Interviewer: The target is a bacterial hydrogenase maturation protease: MTSNATPFTVQLRSDGYLVLPVSLAQRFFPADTLLAMPRGNELWLLPTRGPGGGGLLLKQRNPAGDRSVLVREVLHDDGPTGDLPAFWDDERGALRVALVPASSMTTQMTTHSFTDIS

The starting nanobody, numbered sequentially along its chain, is: QVQLQESGGGLVQPGGSLRLSCAASGSIFGISVMGWYRQAPGKQRELVAAIVTSGSAYYADSVKGRFTISRDNAKNTVYLQMNSLKPEDTAVYYCTANLRGDLENYWGQGTQVTVSS

Designer: All structures and binding outcomes here are computed from models of the complex, not measured.

Interviewer: Round one is Ser56His + Asn98Met + Gly101Ser. What happens?

Designer: Predicted affinity falls sharply, and no reliable binding arrangement emerges. Originally, Ser56 in CDR2 and Asn98 in CDR3 only graze the target, while the Gly101 backbone hydrogen-bonds to target Ser23. Larger side chains may crowd these sites, but no single edit can be blamed.

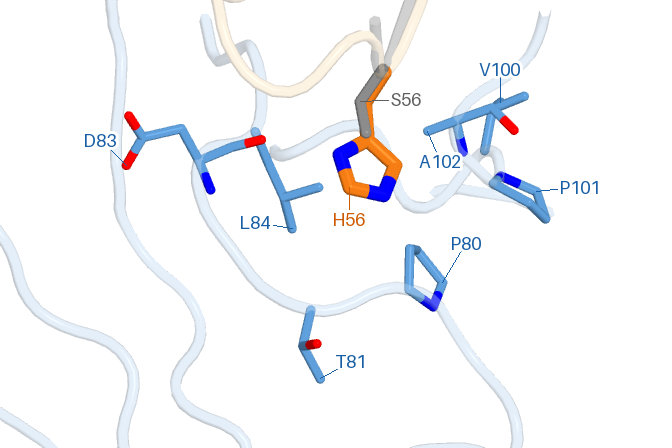
Ser56His overlaid on the earlier pose near target Asp83, Leu84 and Val100, with the old side chain gray, the new orange and the target blue. The close-ups each come from a single predicted structure, whose polar contacts are dashed; the text goes by what most predictions agree on, which may be fewer bonds.

Interviewer: What about Ser56Ala + Tyr58Arg + Thr96Asn?

Designer: This scores far below the starting design, again without a dependable pose. Tyr58 in CDR2 had rested against target Pro85, Phe87 and Ala98, and Thr96 in CDR3 against target Pro7. More polar replacements plausibly suit those hydrophobic surfaces poorly.

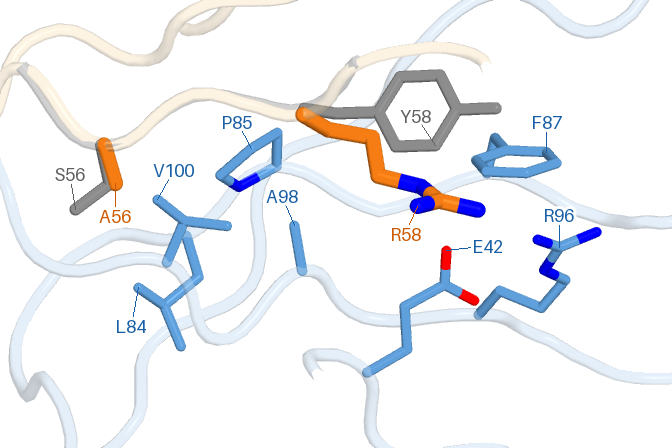
Tyr58Arg + Ser56Ala overlaid on the earlier pose near target Leu84, Pro85 and Phe87.

Interviewer: And Tyr58Phe alone?

Designer: It is predicted to bind more weakly. Without its hydroxyl, the ring keeps target Phe87 and Ala98 but loses Pro85, suggesting that reach across this patch matters.

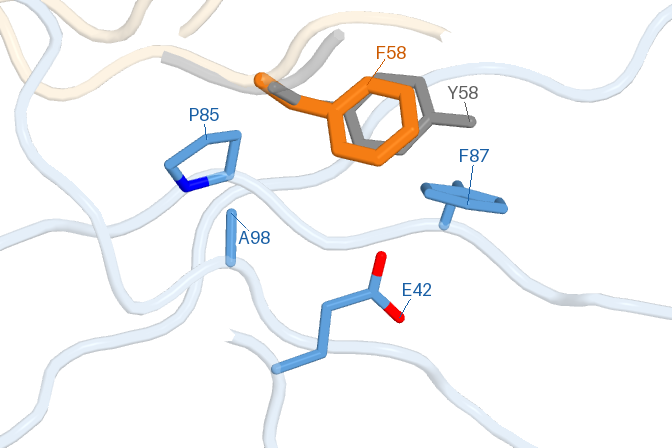
Tyr58Phe beside target Pro85, Phe87 and Ala98.

Interviewer: How does Tyr58Trp compare?

Designer: Predicted affinity is about unchanged. The larger ring keeps tyrosine's partners, reaches target Thr2 and hydrogen-bonds to target Glu42 as the binder shifts. The added contacts bring no clear gain, so the starting design remains our template.

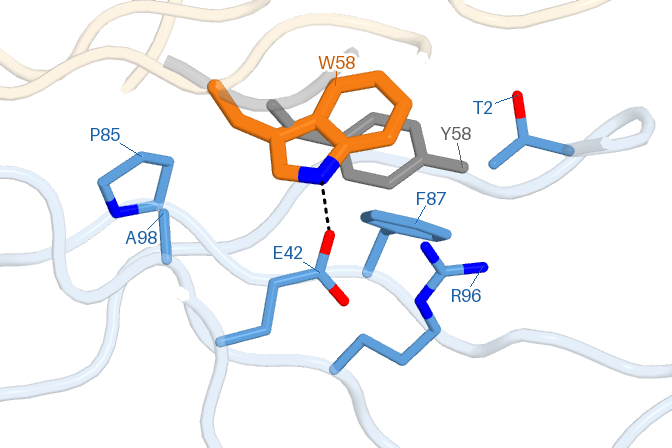
Tyr58Trp among target Thr2, Glu42, Pro85 and Phe87.

Interviewer: Next door, Ala57Ser?

Designer: Predicted affinity rises, and this becomes the template. Both residues only brush target Pro85, Ala98 and Val100. The binder repositions, but the local contacts don't explain the gain.

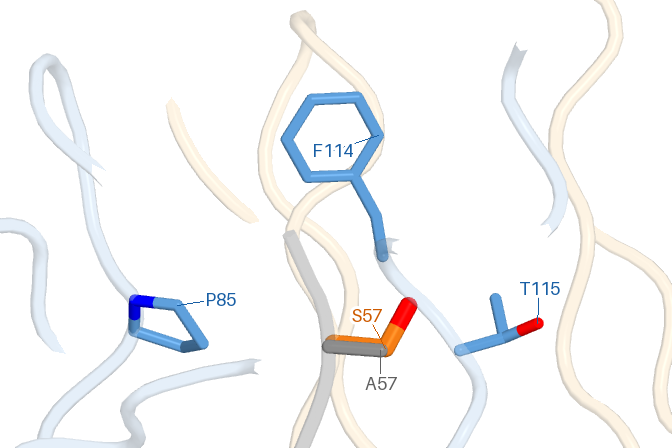
Ala57Ser with target Pro85, Phe114 and Thr115.

Interviewer: Then Tyr59His?

Designer: It is superior by the score and is carried forward with Ser57. Neither side chain at this CDR2 position touches the target consistently. The pose moves again, so the benefit may be indirect.

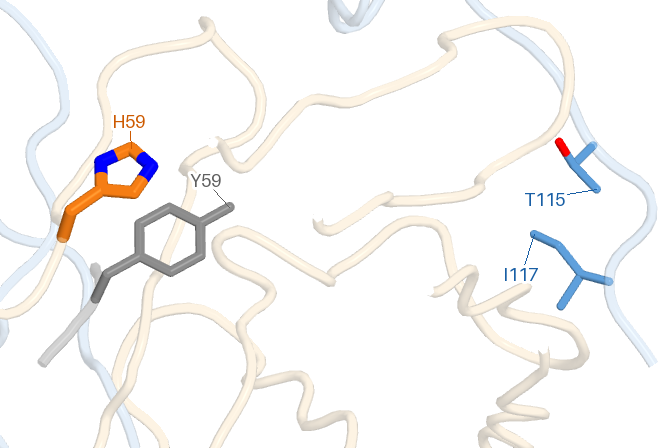
Tyr59His with target Thr115 and Ile117.

Interviewer: What comes of Ser27Asn + Thr96Leu + Leu103Ile?

Designer: Expect a weaker binder than the template. Position 27 in CDR1 stays off the interface, Leu96 still meets target Pro7, and Ile103 in CDR3 keeps target Phe8, Ser23 and Arg27. However, the pose shifts and binder Tyr58 loses target Pro85, which may contribute.

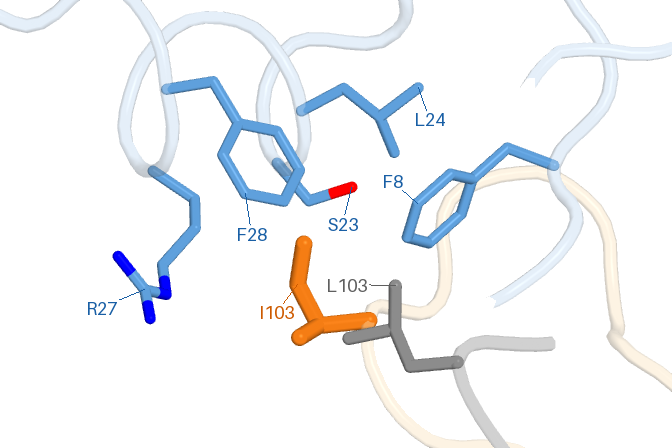
Leu103Ile beside target Phe8, Ser23 and Arg27.

Interviewer: And Arg100Tyr, in CDR3?

Designer: It scores level with the template and isn't adopted. Arginine's salt bridge to target Asp83 gives way to an aromatic ring lying against target Thr9 and Pro21, apparently an even trade.

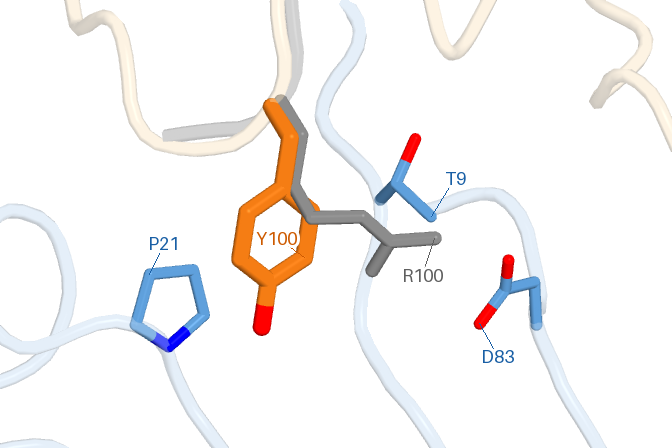
Arg100Tyr with target Thr9, Pro21 and Asp83.

Interviewer: How about Phe29Leu + Ser57Glu + Thr96His?

Designer: Predicted affinity falls steeply, with no credible pose. Phe29 in CDR1 had no lasting target contact. A charge near target Pro85 or a bulky ring against target Pro7 could be responsible, but the effects can't be separated.

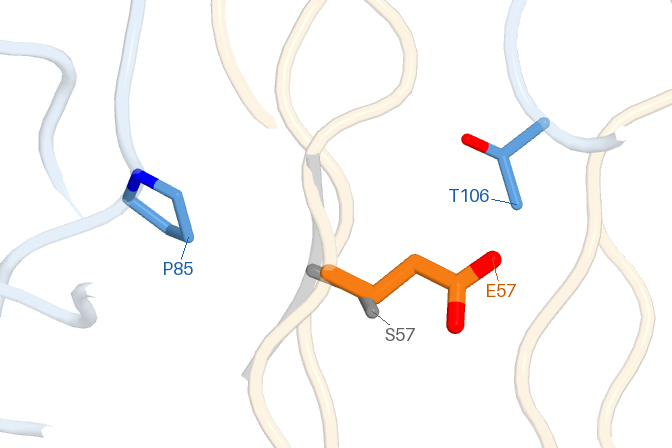
Ser57Glu overlaid on the earlier pose with target Pro85 and Thr106.

Interviewer: Phe29Trp by itself?

Designer: That is inferior by the score. Neither ring engages the target steadily, so contacts offer no explanation. Phenylalanine here may help support the loop's shape.

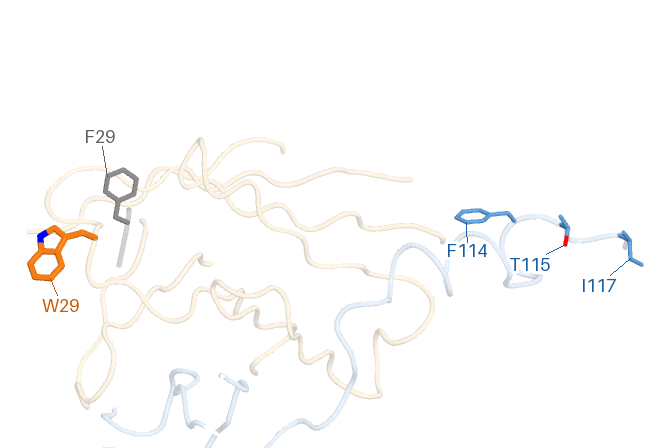
Phe29Trp with target Phe114, Thr115 and Ile117.

Interviewer: What does Val52Thr + Ser54Arg + Gly101Asp do?

Designer: It is predicted to bind much more weakly. In CDR2, Thr52 retains target Leu84 and Pro85 but loses valine's contact with Asp83, and Arg54 only skims that aspartate, forming no salt bridge. Asp101 lacks glycine's backbone hydrogen bond to target Ser23. New contacts elsewhere in the shifted pose apparently don't compensate.

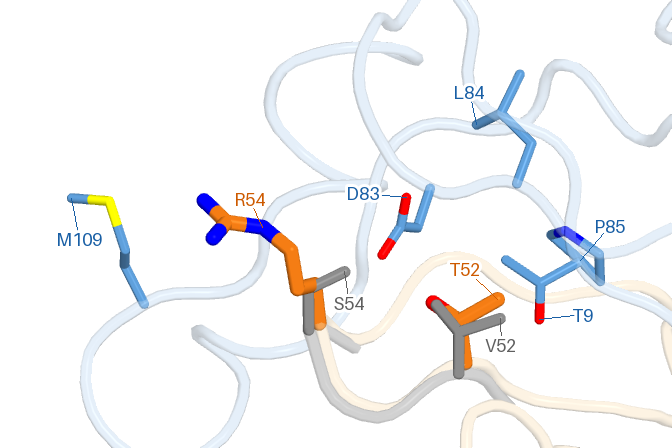
Val52Thr + Ser54Arg near target Asp83, Leu84 and Pro85.

Interviewer: And Val33Phe + Gly101Leu + Leu103Asp?

Designer: The variant scores far below the template and finds no trustworthy pose. Val33 in CDR1 had fitted against target Pro7 and Phe8, and Leu103 also covered Phe8. Added bulk at 33 or 101, or charge against that aromatic ring, could each disrupt the fit.

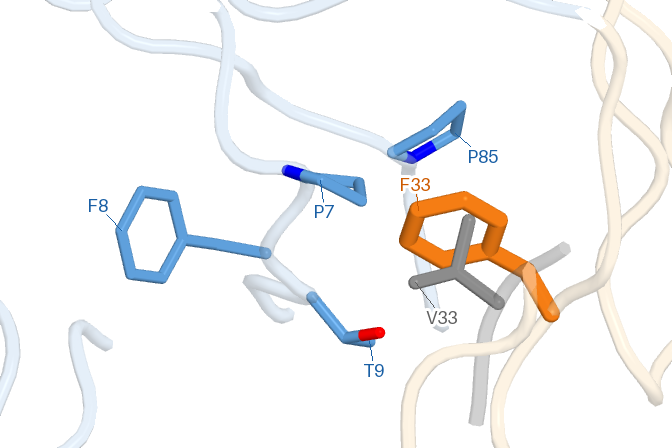
Val33Phe beside target Pro7, Phe8 and Thr9.

Interviewer: Now Gly30Ser + Tyr58Trp + Arg100Tyr?

Designer: This is expected to be a stronger binder and becomes the template. Trp58 again spans the target's Phe87 patch and bonds to Glu42, while Tyr100 trades the salt bridge for target Thr9 and Pro21. Ser30 in CDR1 makes no stable contact. Elsewhere, framework Gln44 gains a hydrogen bond to target Ser3, and the Ser32 backbone one to target Thr9. Both aromatic edits were neutral alone and Ser30 is never isolated, so credit belongs to the combination.

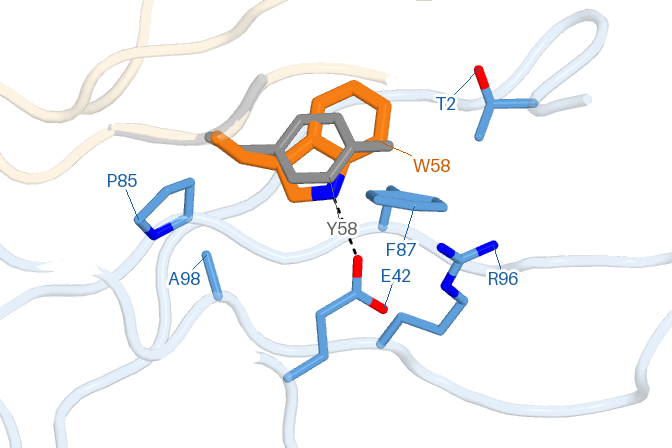
Tyr58Trp with target Thr2, Glu42, Pro85 and Phe87.

Interviewer: From there, Ser56Val + Gly101Ser + Leu103Asn?

Designer: Predicted affinity drops a long way. Val56 sits more firmly on target Leu84, Pro85 and Val100, but Ser101 loses the bond to target Ser23. Asn103 bonds to that serine and keeps Phe8, while giving up target Leu24 and Arg27. As the binder shifts, framework Gln44 and Arg45 also release target Ser3 and Asn4.

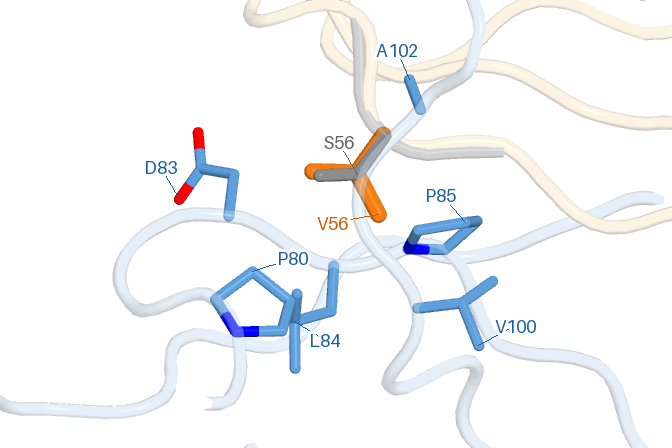
Ser56Val, with the old binder overlaid on the new pose, near target Leu84, Pro85 and Val100.

Interviewer: What about Ser32Asp, in CDR1?

Designer: It is far inferior by the score. Serine nestles against target Thr9 and hydrogen-bonds through both side chain and backbone. Aspartate keeps a hydrogen bond but loses the backbone bond and close fit, and the framework lets go of target Ser3 and Asn4. The site seems to need something small and uncharged.

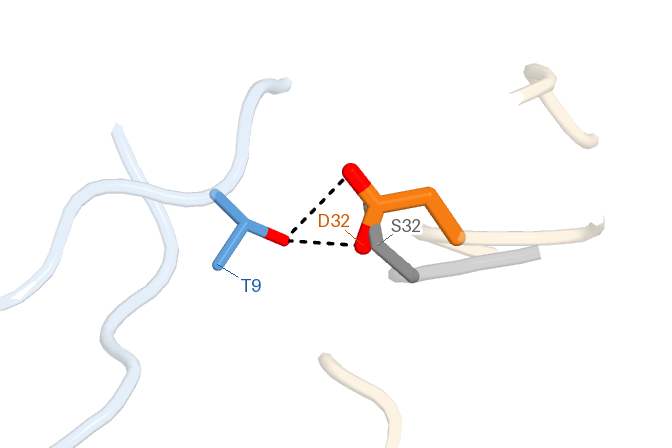
Ser32Asp beside target Thr9.

Interviewer: And Leu103Phe?

Designer: Predicted affinity falls. The ring keeps leucine's partners and adds target Phe28, but binder Thr96 and Asn98 lose target Pro7, and Asn105 loses target Thr6. The extra bulk probably eases CDR3 away from that segment.

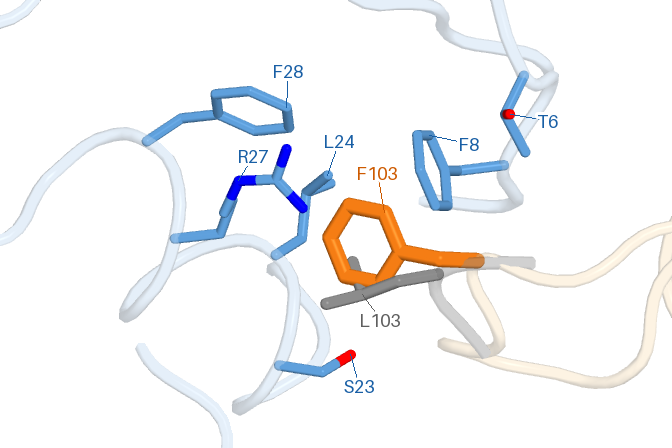
Leu103Phe among target Phe8, Leu24, Arg27 and Phe28.

Interviewer: Which design comes out best?

Designer: The one carrying Gly30Ser + Ala57Ser + Tyr58Trp + Tyr59His + Arg100Tyr, which scores far above the start and has a confidently predicted interface: QVQLQESGGGLVQPGGSLRLSCAASGSIFSISVMGWYRQAPGKQRELVAAIVTSGSSWHADSVKGRFTISRDNAKNTVYLQMNSLKPEDTAVYYCTANLYGDLENYWGQGTQVTVSS

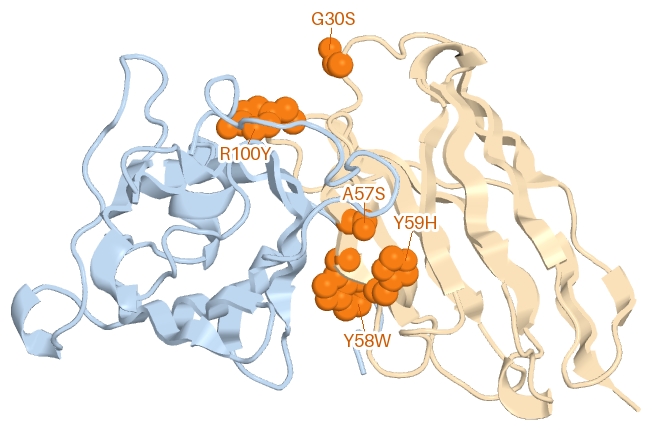
The final complex, with the target pale blue, the binder pale orange and changed side chains as orange spheres.

Interviewer: So what does this target want from a binder?

Designer: The predictions favor holding its N-terminal stretch, from Thr2 to Thr9, with framework Tyr37, Gln44, Arg45 and Leu47, compact Val33 and Thr96, hydrogen-bonding Asn98 and, especially, small, polar Ser32. For the target's surface around Pro85 and Phe87, they favor Val52 and a large aromatic with a hydrogen-bond donor at 58. The target's Ser23 to Arg27 helix seems best met by the Gly101 backbone and a leucine-sized hydrophobe at 103, though Gly101 only ever changes alongside other edits.

They also favor Ser57 and His59, despite little direct contact, and Ser30, Trp58 and Tyr100 as a set. They argue against aspartate at 32, tryptophan at 29, phenylalanine at 58 or 103, and gaining a local contact at the expense of the hold on the target's N-terminus.